Student: The target is a sulfurtransferase TusA family protein from Betaproteobacteria: MIEANLVVDASNKTCPLPVLYAKKALQTLSVNDTLLIICTDLKAEDDLKNFCKKKGHLYVSGELKDDKLFIILKKC

The starting nanobody, numbered sequentially along its chain, is: EVKLVESGGGLVQPGGSLRLSCAASGSIYVPRFMGWYRQTPGKQRDLVADITVLGRTNYGDSVKGRFTISRDNTKNTVYLQMNSLKPEDTAVYYCYGSLTRRTTYWGQGTQVTVSS

Backbone model:
């Protein structure tokens, strides 16, 4: 897994907070920068995929490790 | 703004052990890597150890095999276990966190003294 340009912790946060955190973080990034967002709410994966699709960002990957979902998004 | 809070320094005998902690707080952002540098009077800060969010570690040559860095992302905290301490390990240890390529944060430093 490549090093992300920014890391956000959304552990123990439920809808809508993981998406709001991702939105705020992506606003600070340049095009092609990556965001790693750490989630424990498994619904966040689908929410973030939908968010990226609507806003024109890329959902790069999601990996479940130690009951946490490590999601990489790319600003487009 | 990220705030780094260090703890765990002190005076210890040669061959002893200490454990340093550094907690990052005050932001939804997590440093991409965290670790420690150390500084003796009149010298530049030297890397002791660092660790990424994904668990990759890097150690200075003089501490390999004696120090272990670990990271608890749940608490946004890094730990430095220092074993087999020597007088030359005496220094101020500064916690360090890199948020972005251009944004880094430093702790206030904690004194570690290894002396009989």
């Amino acid at each position: 897994m490549i090093e992300a340009n920014l890391v956000v912790d959304a552990s123990n946060k439920t809808c809508p907070l993981p998406v709001l955190y991702a939105k705020k973080a992506l606003q600070t990034l340049s095009v092609n920068d990556t965001l790693l967002i750490i989630c424990t709410d498994l619904k966040a994966e689908d929410d973030l995929k939908n968010f990226c699709k609507k806003k024109g960002h890329l959902y790069v990957s999601g990996e479940l490790k130690d009951d946490k979902l490590f999601i990489i998004l790319k600003k487009c | 703004e990220v705030k780094l809070v260090e703890s765990g320094g002190g005076l210890v005998q040669p061959g002893g052990s200490l454990r340093l902690s550094c907690a990052a707080s005050g932001s939804i952002y997590v440093p991409r890597f965290m670790g420690w540098y150390r500084q003796t009077p009149g010298k530049q800060r030297d890397l002791v150890a660092d660790i990424t969010v994904l668990g990759r570690t890097n150690y200075g040559d003089s501490v390999k095999g004696r120090f272990t860095i670990s990271r608890d992302n749940t608490k946004n905290t890094v730990y430095l276990q220092m074993n087999s301490l020597k007088p030359e390990d005496t220094a101020v240890y500064y916690c360090y966190g890199s948020l972005t390529r251009r944004t880094t944060y430093w702790g206030q430093g904690t004194q570690v003294t290894v002396s009989s």

Tutor: Every structure here is predicted, and every binding outcome is computed from those structures rather than measured.

Student: Imagine a design that differs from the starting binder only by Y29H/V30A. How does its predicted affinity compare?

Tutor: It is predicted to be far lower, so the starting binder remains the current lead. In its CDR1, Y29 rests against target L6, V8 and A25, while V30 touches target V7 and D9 and forms a backbone hydrogen bond with V7. The variant cannot be placed reliably. Both mutations remove hydrophobic surface, which may explain the loss.

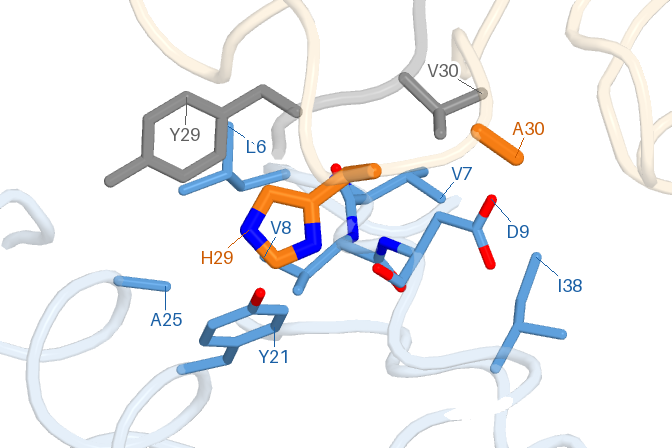
Y29H/V30A is overlaid on the earlier pose near target L6, V7, V8, D9 and A25, with old side chains gray, new ones orange and target residues blue. Throughout, dashed lines are the polar contacts of just the one model drawn; the description keeps to bonds found in a majority of the models.

Student: Is it true that Y29D/L99V leaves predicted binding unaffected?

Tutor: No, predicted binding drops sharply, and no dependable pose emerges. Binder L99, in CDR3, only grazes target N5 and L6. The likelier cause is the charged aspartate replacing Y29 at a nonpolar patch, though the two mutations are not separated.

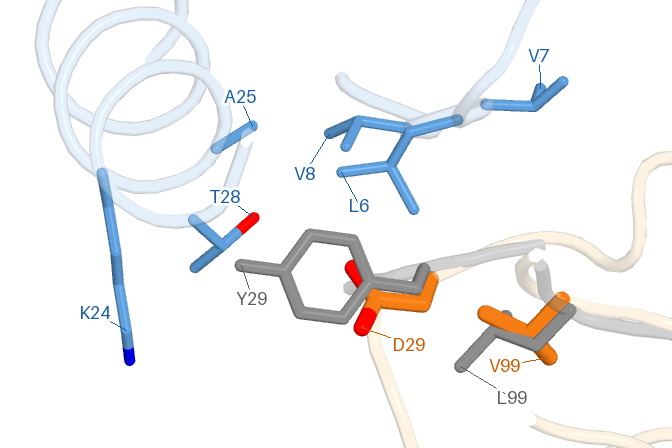
Y29D/L99V is shown with target L6, V8 and A25.

Student: Is the V30Y design expected to bind more strongly than the current lead?

Tutor: No, it is predicted to be much weaker, and its placement is uncertain. The binder's valine lies close against the target strand at V7 and D9. A tyrosine ring may be too bulky to preserve that backbone pairing.

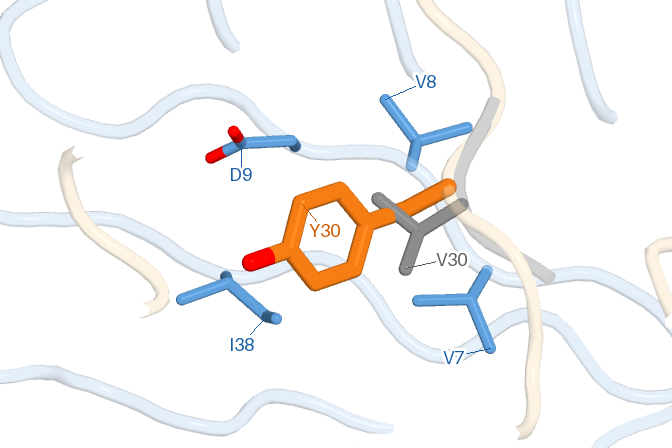
V30Y is shown beside target V7, V8, D9 and I38.

Student: Suppose the only mutation is F33I. What happens to affinity?

Tutor: Predicted affinity is higher, and this design becomes the current lead. Neither side chain at binder position 33 touches the target consistently, but neighboring R32 gains contact with target V7. The benefit may be indirect, through the way CDR1 settles.

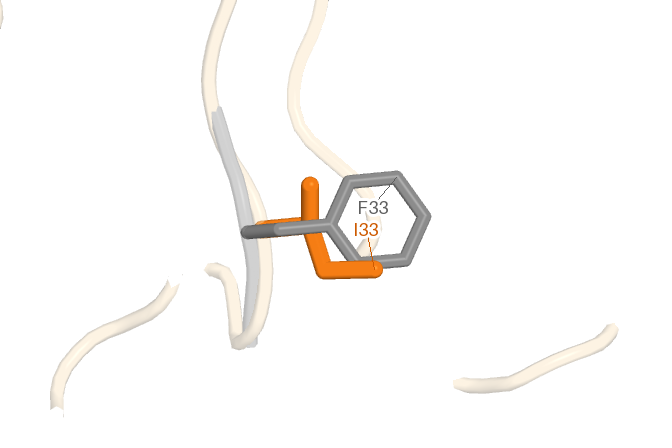
F33I is shown with no target residue near enough to draw.

Student: Does Y29F/V30I/R101I leave modelled binding unchanged?

Tutor: No, modelled binding drops. Binder positions 29 and 30 keep their partners, and 101 still has no stable one. Elsewhere, hydrogen bonds from binder I28 to target D9 and from binder T52 to target E3 disappear. Binder L54 trades target E3 for F70, and binder T74 gains a hydrogen bond to target D9. The exchange seems unfavorable, but no single mutation can be blamed.

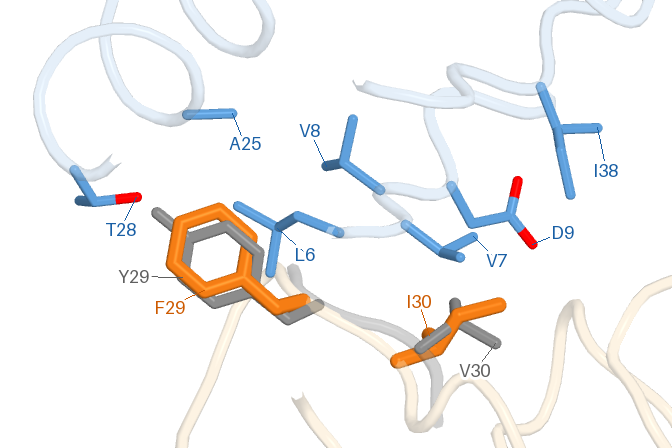
Y29F/V30I is shown with target L6, V7, V8, D9 and A25.

Student: Is I28L/V53L/L99Q a stronger binder in the predictions?

Tutor: No, it is computed to be far weaker, with no trustworthy pose. In the current lead, I28 touches target Y21 and pairs with the D9 backbone, while V53 in CDR2 meets target V7. Leucine branches farther from the backbone than either residue and might fit poorly, although L99Q could also contribute.

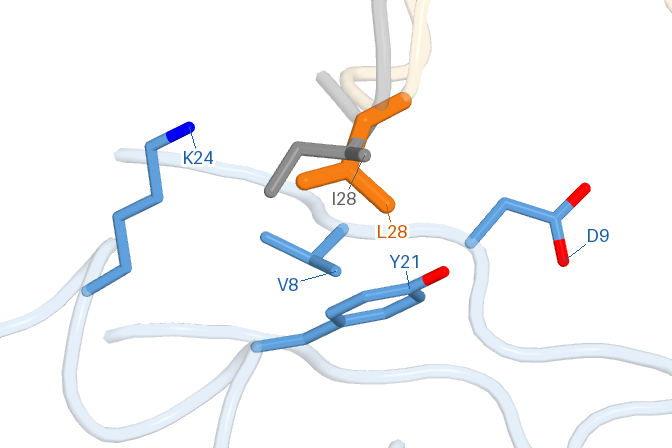
I28L is shown near target V8, D9, Y21 and K24.

Student: Picture the current lead with only R32Y. How does it compare?

Tutor: Its predicted affinity is lower. Binder R32 lies against target N5 and V7, whereas the tyrosine design has no well-defined position. A rigid ring may adapt less readily to this spot than a flexible arginine.

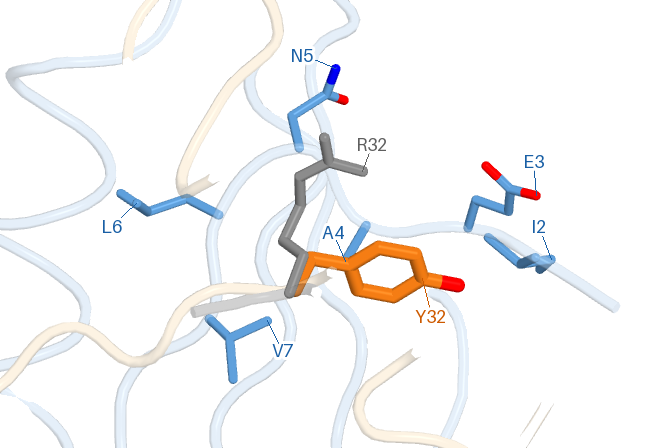
R32Y is shown along target residues I2 through V7.

Student: Is binding expected to stay the same with I28F/R56N?

Tutor: No, predicted binding rises, and both mutations join F33I in the current lead. Binder position 28 loses its backbone bond to target D9, but the phenylalanine reaches target V8 and K24 as well as Y21. Binder position 56 gives up a salt bridge and now only brushes target E3. Binder L54 gains target F70, while binder Y29 and R32 lose target V8 and V7, respectively. The ring spanning strand and helix plausibly outweighs these losses, though R56N is not assessed alone.

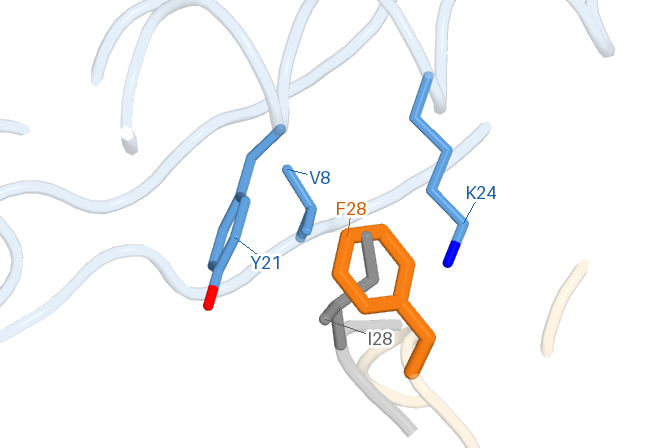
I28F is shown with target V8, Y21 and K24.

Student: Does R32L make a stronger predicted binder?

Tutor: No, the prediction is much weaker binding, without a reliable pose. In the current lead, R32 touches target N5 and hydrogen-bonds to the backbone of target A4. Leucine's side chain cannot make that bond, suggesting that polarity matters here.

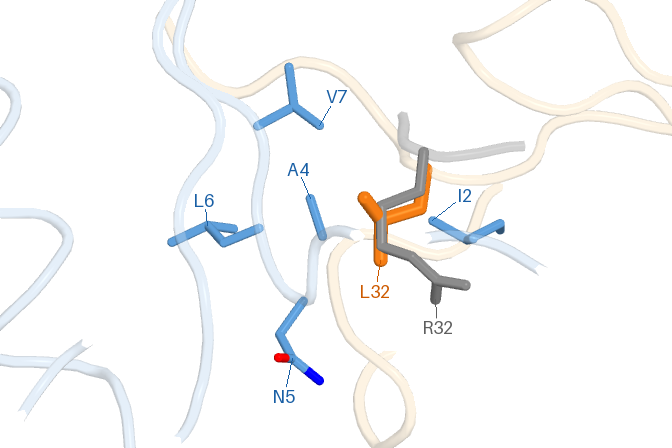
R32L is shown near target A4, N5 and V7.

Student: Imagine adding V30F/L54Y instead. Where does affinity go?

Tutor: It is predicted to fall steeply, and the binder's placement becomes unclear. Binder L54 normally touches target M1 and F70 and makes a backbone hydrogen bond to target K65. Either new ring could crowd the interface, and V30F resembles the unfavorable V30Y.

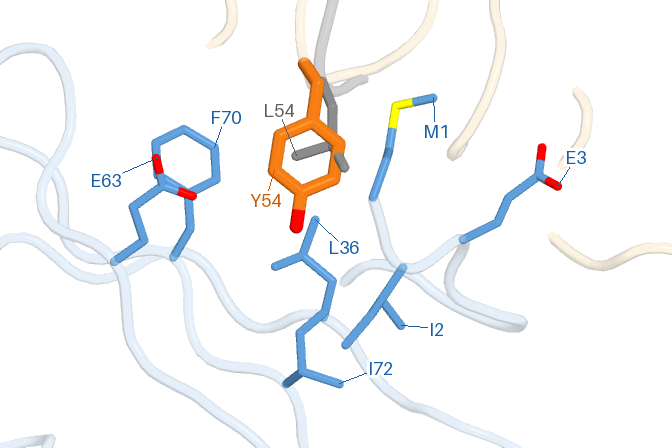
L54Y is shown among target M1, E3, L36 and F70.

Student: Is it true that V30I alone has no effect on predicted binding?

Tutor: No, predicted binding drops. Isoleucine keeps the backbone bond to target V7 and the contacts with V7 and D9. Binder Y29 and R32 gain contact with target V7, and R32 loses target N5. These small shifts do not clearly explain the decline.

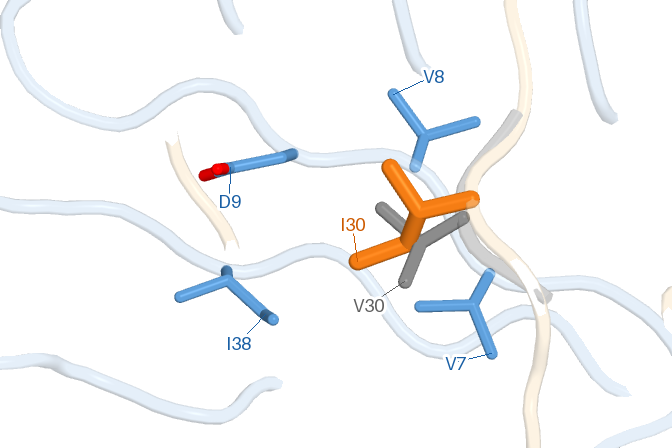
V30I is shown beside target V7, V8, D9 and I38.

Student: Is V30I/R32N/R102D predicted to be stronger than the current lead?

Tutor: Yes, it is stronger in the model, and all three mutations carry forward. Binder N32 hydrogen-bonds to the backbones of target E3 and A4 and touches target I2. Binder I33 now reaches target M1 and I2, and binder Y29 regains target V8. The short amide may let the loop sit closer. Since V30I alone is unfavorable and binder position 102 has no lasting contact, R32N is the likeliest contributor, but it is not isolated.

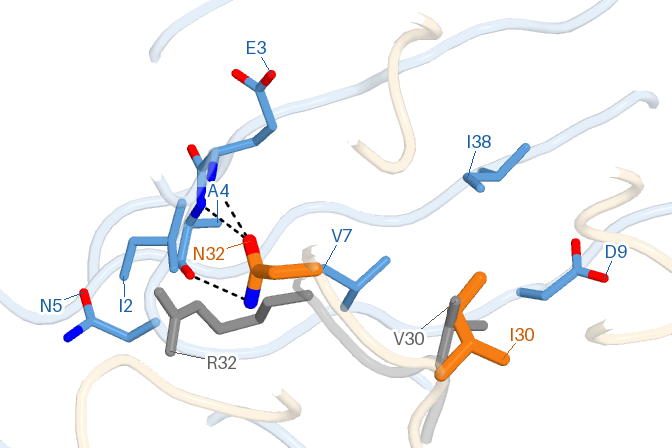
V30I/R32N is shown with target I2, E3, A4, V7 and D9.

Student: Take that design and add N32S/N56K. How does affinity compare?

Tutor: It is computed to be far lower. Binder S32 only skims target A4 and V7, and binder K56 loses the asparagine's hydrogen bond to target E3. Binder I33 also separates from target M1 and I2, as does binder V53 from target E3. Both mutations remove hydrogen bonds around E3, so either could be responsible.

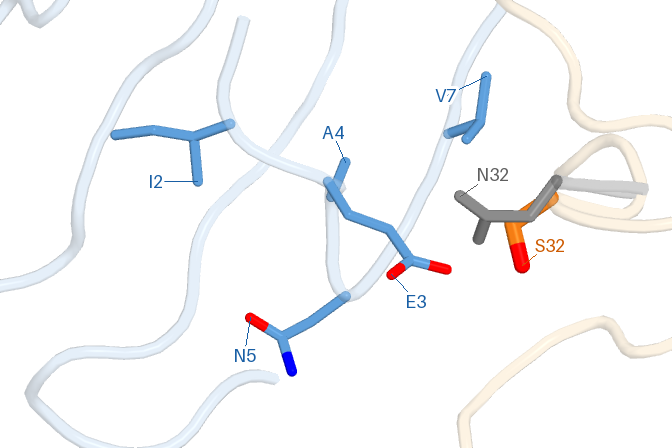
N32S is shown near target I2, E3, A4 and V7.

Student: Would F28I/R101I leave predicted binding as it is?

Tutor: No, predicted binding falls a long way. Binder I28 keeps target Y21 but loses V8 and K24, while binder I101 gains a firmer contact with target I2. Other contacts also go, including the bond from binder N56 to target E3. This supports a role for the ring at 28, although R101I clouds the comparison.

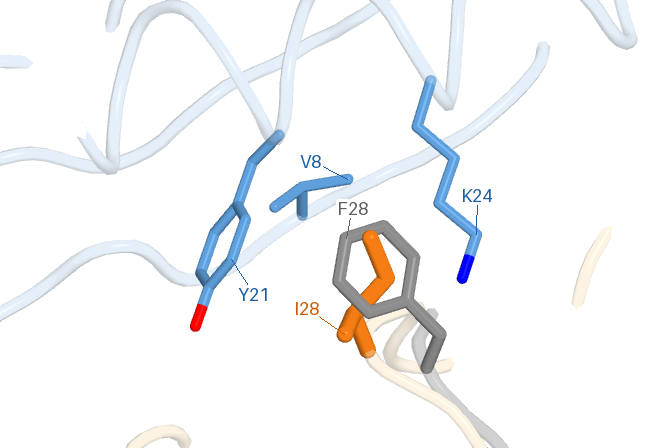
F28I is shown with target V8, Y21 and K24.

Student: Is the Y29S design expected to be stronger?

Tutor: No, it is predicted to be weaker. Serine retains target L6 but loses V8 and A25. Binder F28 picks up target A25, yet framework residues N73 and T74 lose target I38 and K68. The tyrosine probably fills a space between strand and helix that serine cannot.

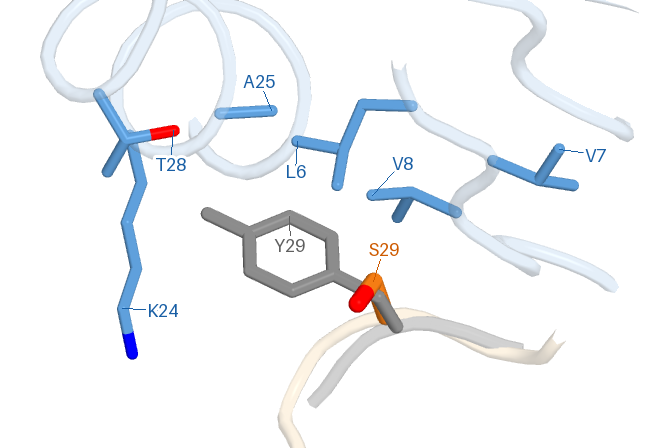
Y29S is shown near target L6, V8 and A25.

Student: Consider the current lead with F28M/L99R. How does it fare?

Tutor: Its expected affinity is much lower, and the pose is unresolved. Methionine lacks the flat face that binder F28 offers target V8, Y21 and K24. Arginine adds charge where binder L99 scarcely meets target N5. Either might matter.

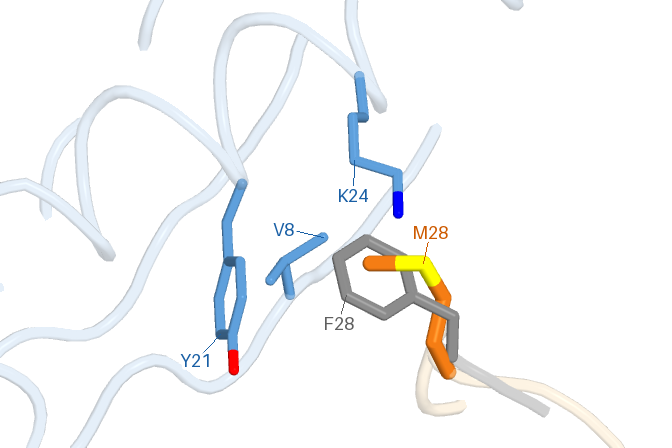
F28M is shown beside target V8, Y21 and K24.

Student: Is T100I neutral for modelled binding?

Tutor: No, modelled binding drops greatly. Binder T100 only brushes target I2, N5 and L6, whereas isoleucine presses against A4 and N5. Binder R101 gains a salt bridge with target D33, but binder I33 loses target M1 and I2, and binder L54 loses target L36. Extra bulk in CDR3 may displace more useful contacts.

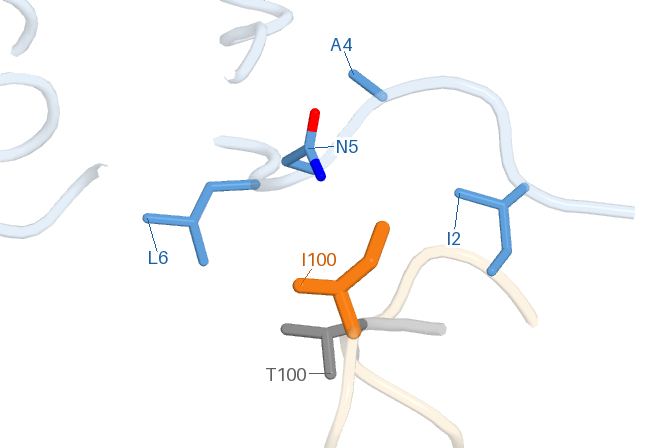
T100I is shown with target I2, A4, N5 and L6.

Student: Does N32P strengthen predicted binding?

Tutor: No, it is predicted to be far weaker. Proline touches target V7 but cannot donate the asparagine's hydrogen bonds to the target E3 and A4 backbones. Binder T52 also loses its hydrogen bond to target E3, and binder I33 loses target M1. Both the missing donor and a stiffer loop may contribute.

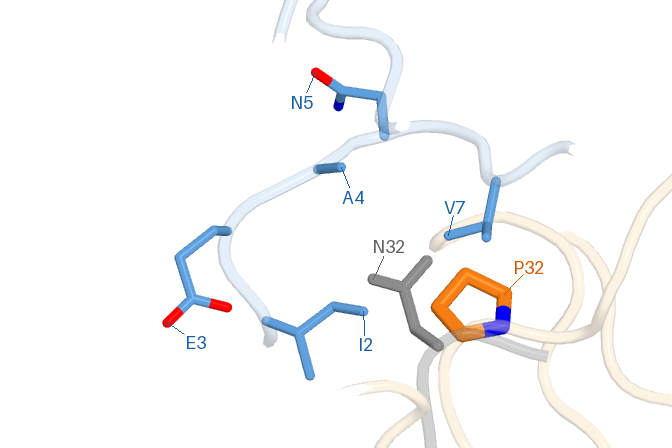
N32P is shown near target I2, E3, A4 and V7.

Student: Imagine R101Y as the only difference. How does affinity compare?

Tutor: Predicted affinity is roughly unchanged, and the current lead stays. Tyrosine rests on target I2, which binder R101 only grazes, but that contact apparently adds little.

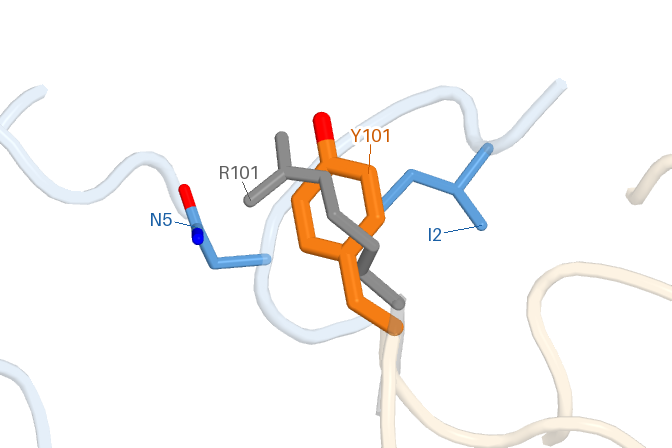
R101Y is shown with target I2 and N5.

Student: Which design is best overall?

Tutor: The one carrying I28F/V30I/R32N/F33I/R56N/R102D. It is predicted to bind far better than the starting nanobody, with moderate confidence in the modelled interface. Its sequence is: EVKLVESGGGLVQPGGSLRLSCAASGSFYIPNIMGWYRQTPGKQRDLVADITVLGNTNYGDSVKGRFTISRDNTKNTVYLQMNSLKPEDTAVYYCYGSLTRDTTYWGQGTQVTVSS

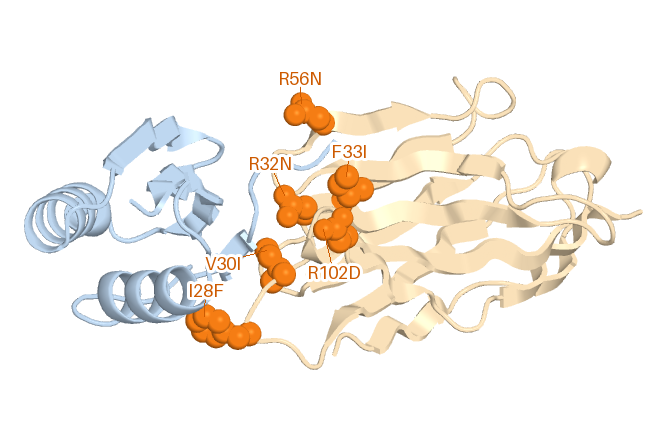
The final complex shows the target in pale blue and the binder in pale orange, with side chains that differ from the start as orange spheres.

Student: What does this target want from a binder?

Tutor: The predictions favor a CDR1 that follows the target strand around V7. Aromatic residues at binder positions 28 and 29 cover the surface running from target L6 and V8 to helix residues Y21, K24 and A25. Binder position 30 pairs with the V7 backbone and suits a compact, branched side chain. The best design has isoleucine there, although valine does better in the direct comparison.

Near the target's N-terminus, the predictions favor asparagine at binder position 32 for hydrogen bonds to the target backbone, and isoleucine at 33 against target M1 and I2. In CDR2, polar T52 and N56 hydrogen-bond to target E3, while nonpolar V53 and L54 cover target V7, L36 and F70. Framework N73 and T74 add contacts with target I38 and K68.

They disfavor designs that lose the rings at binder positions 28 or 29, put a ring at 30, remove the hydrogen bonding at 32, or place isoleucine at 100. None of the added CDR3 contacts comes with better predicted binding, so preserving the CDR1 and CDR2 contacts appears to matter more.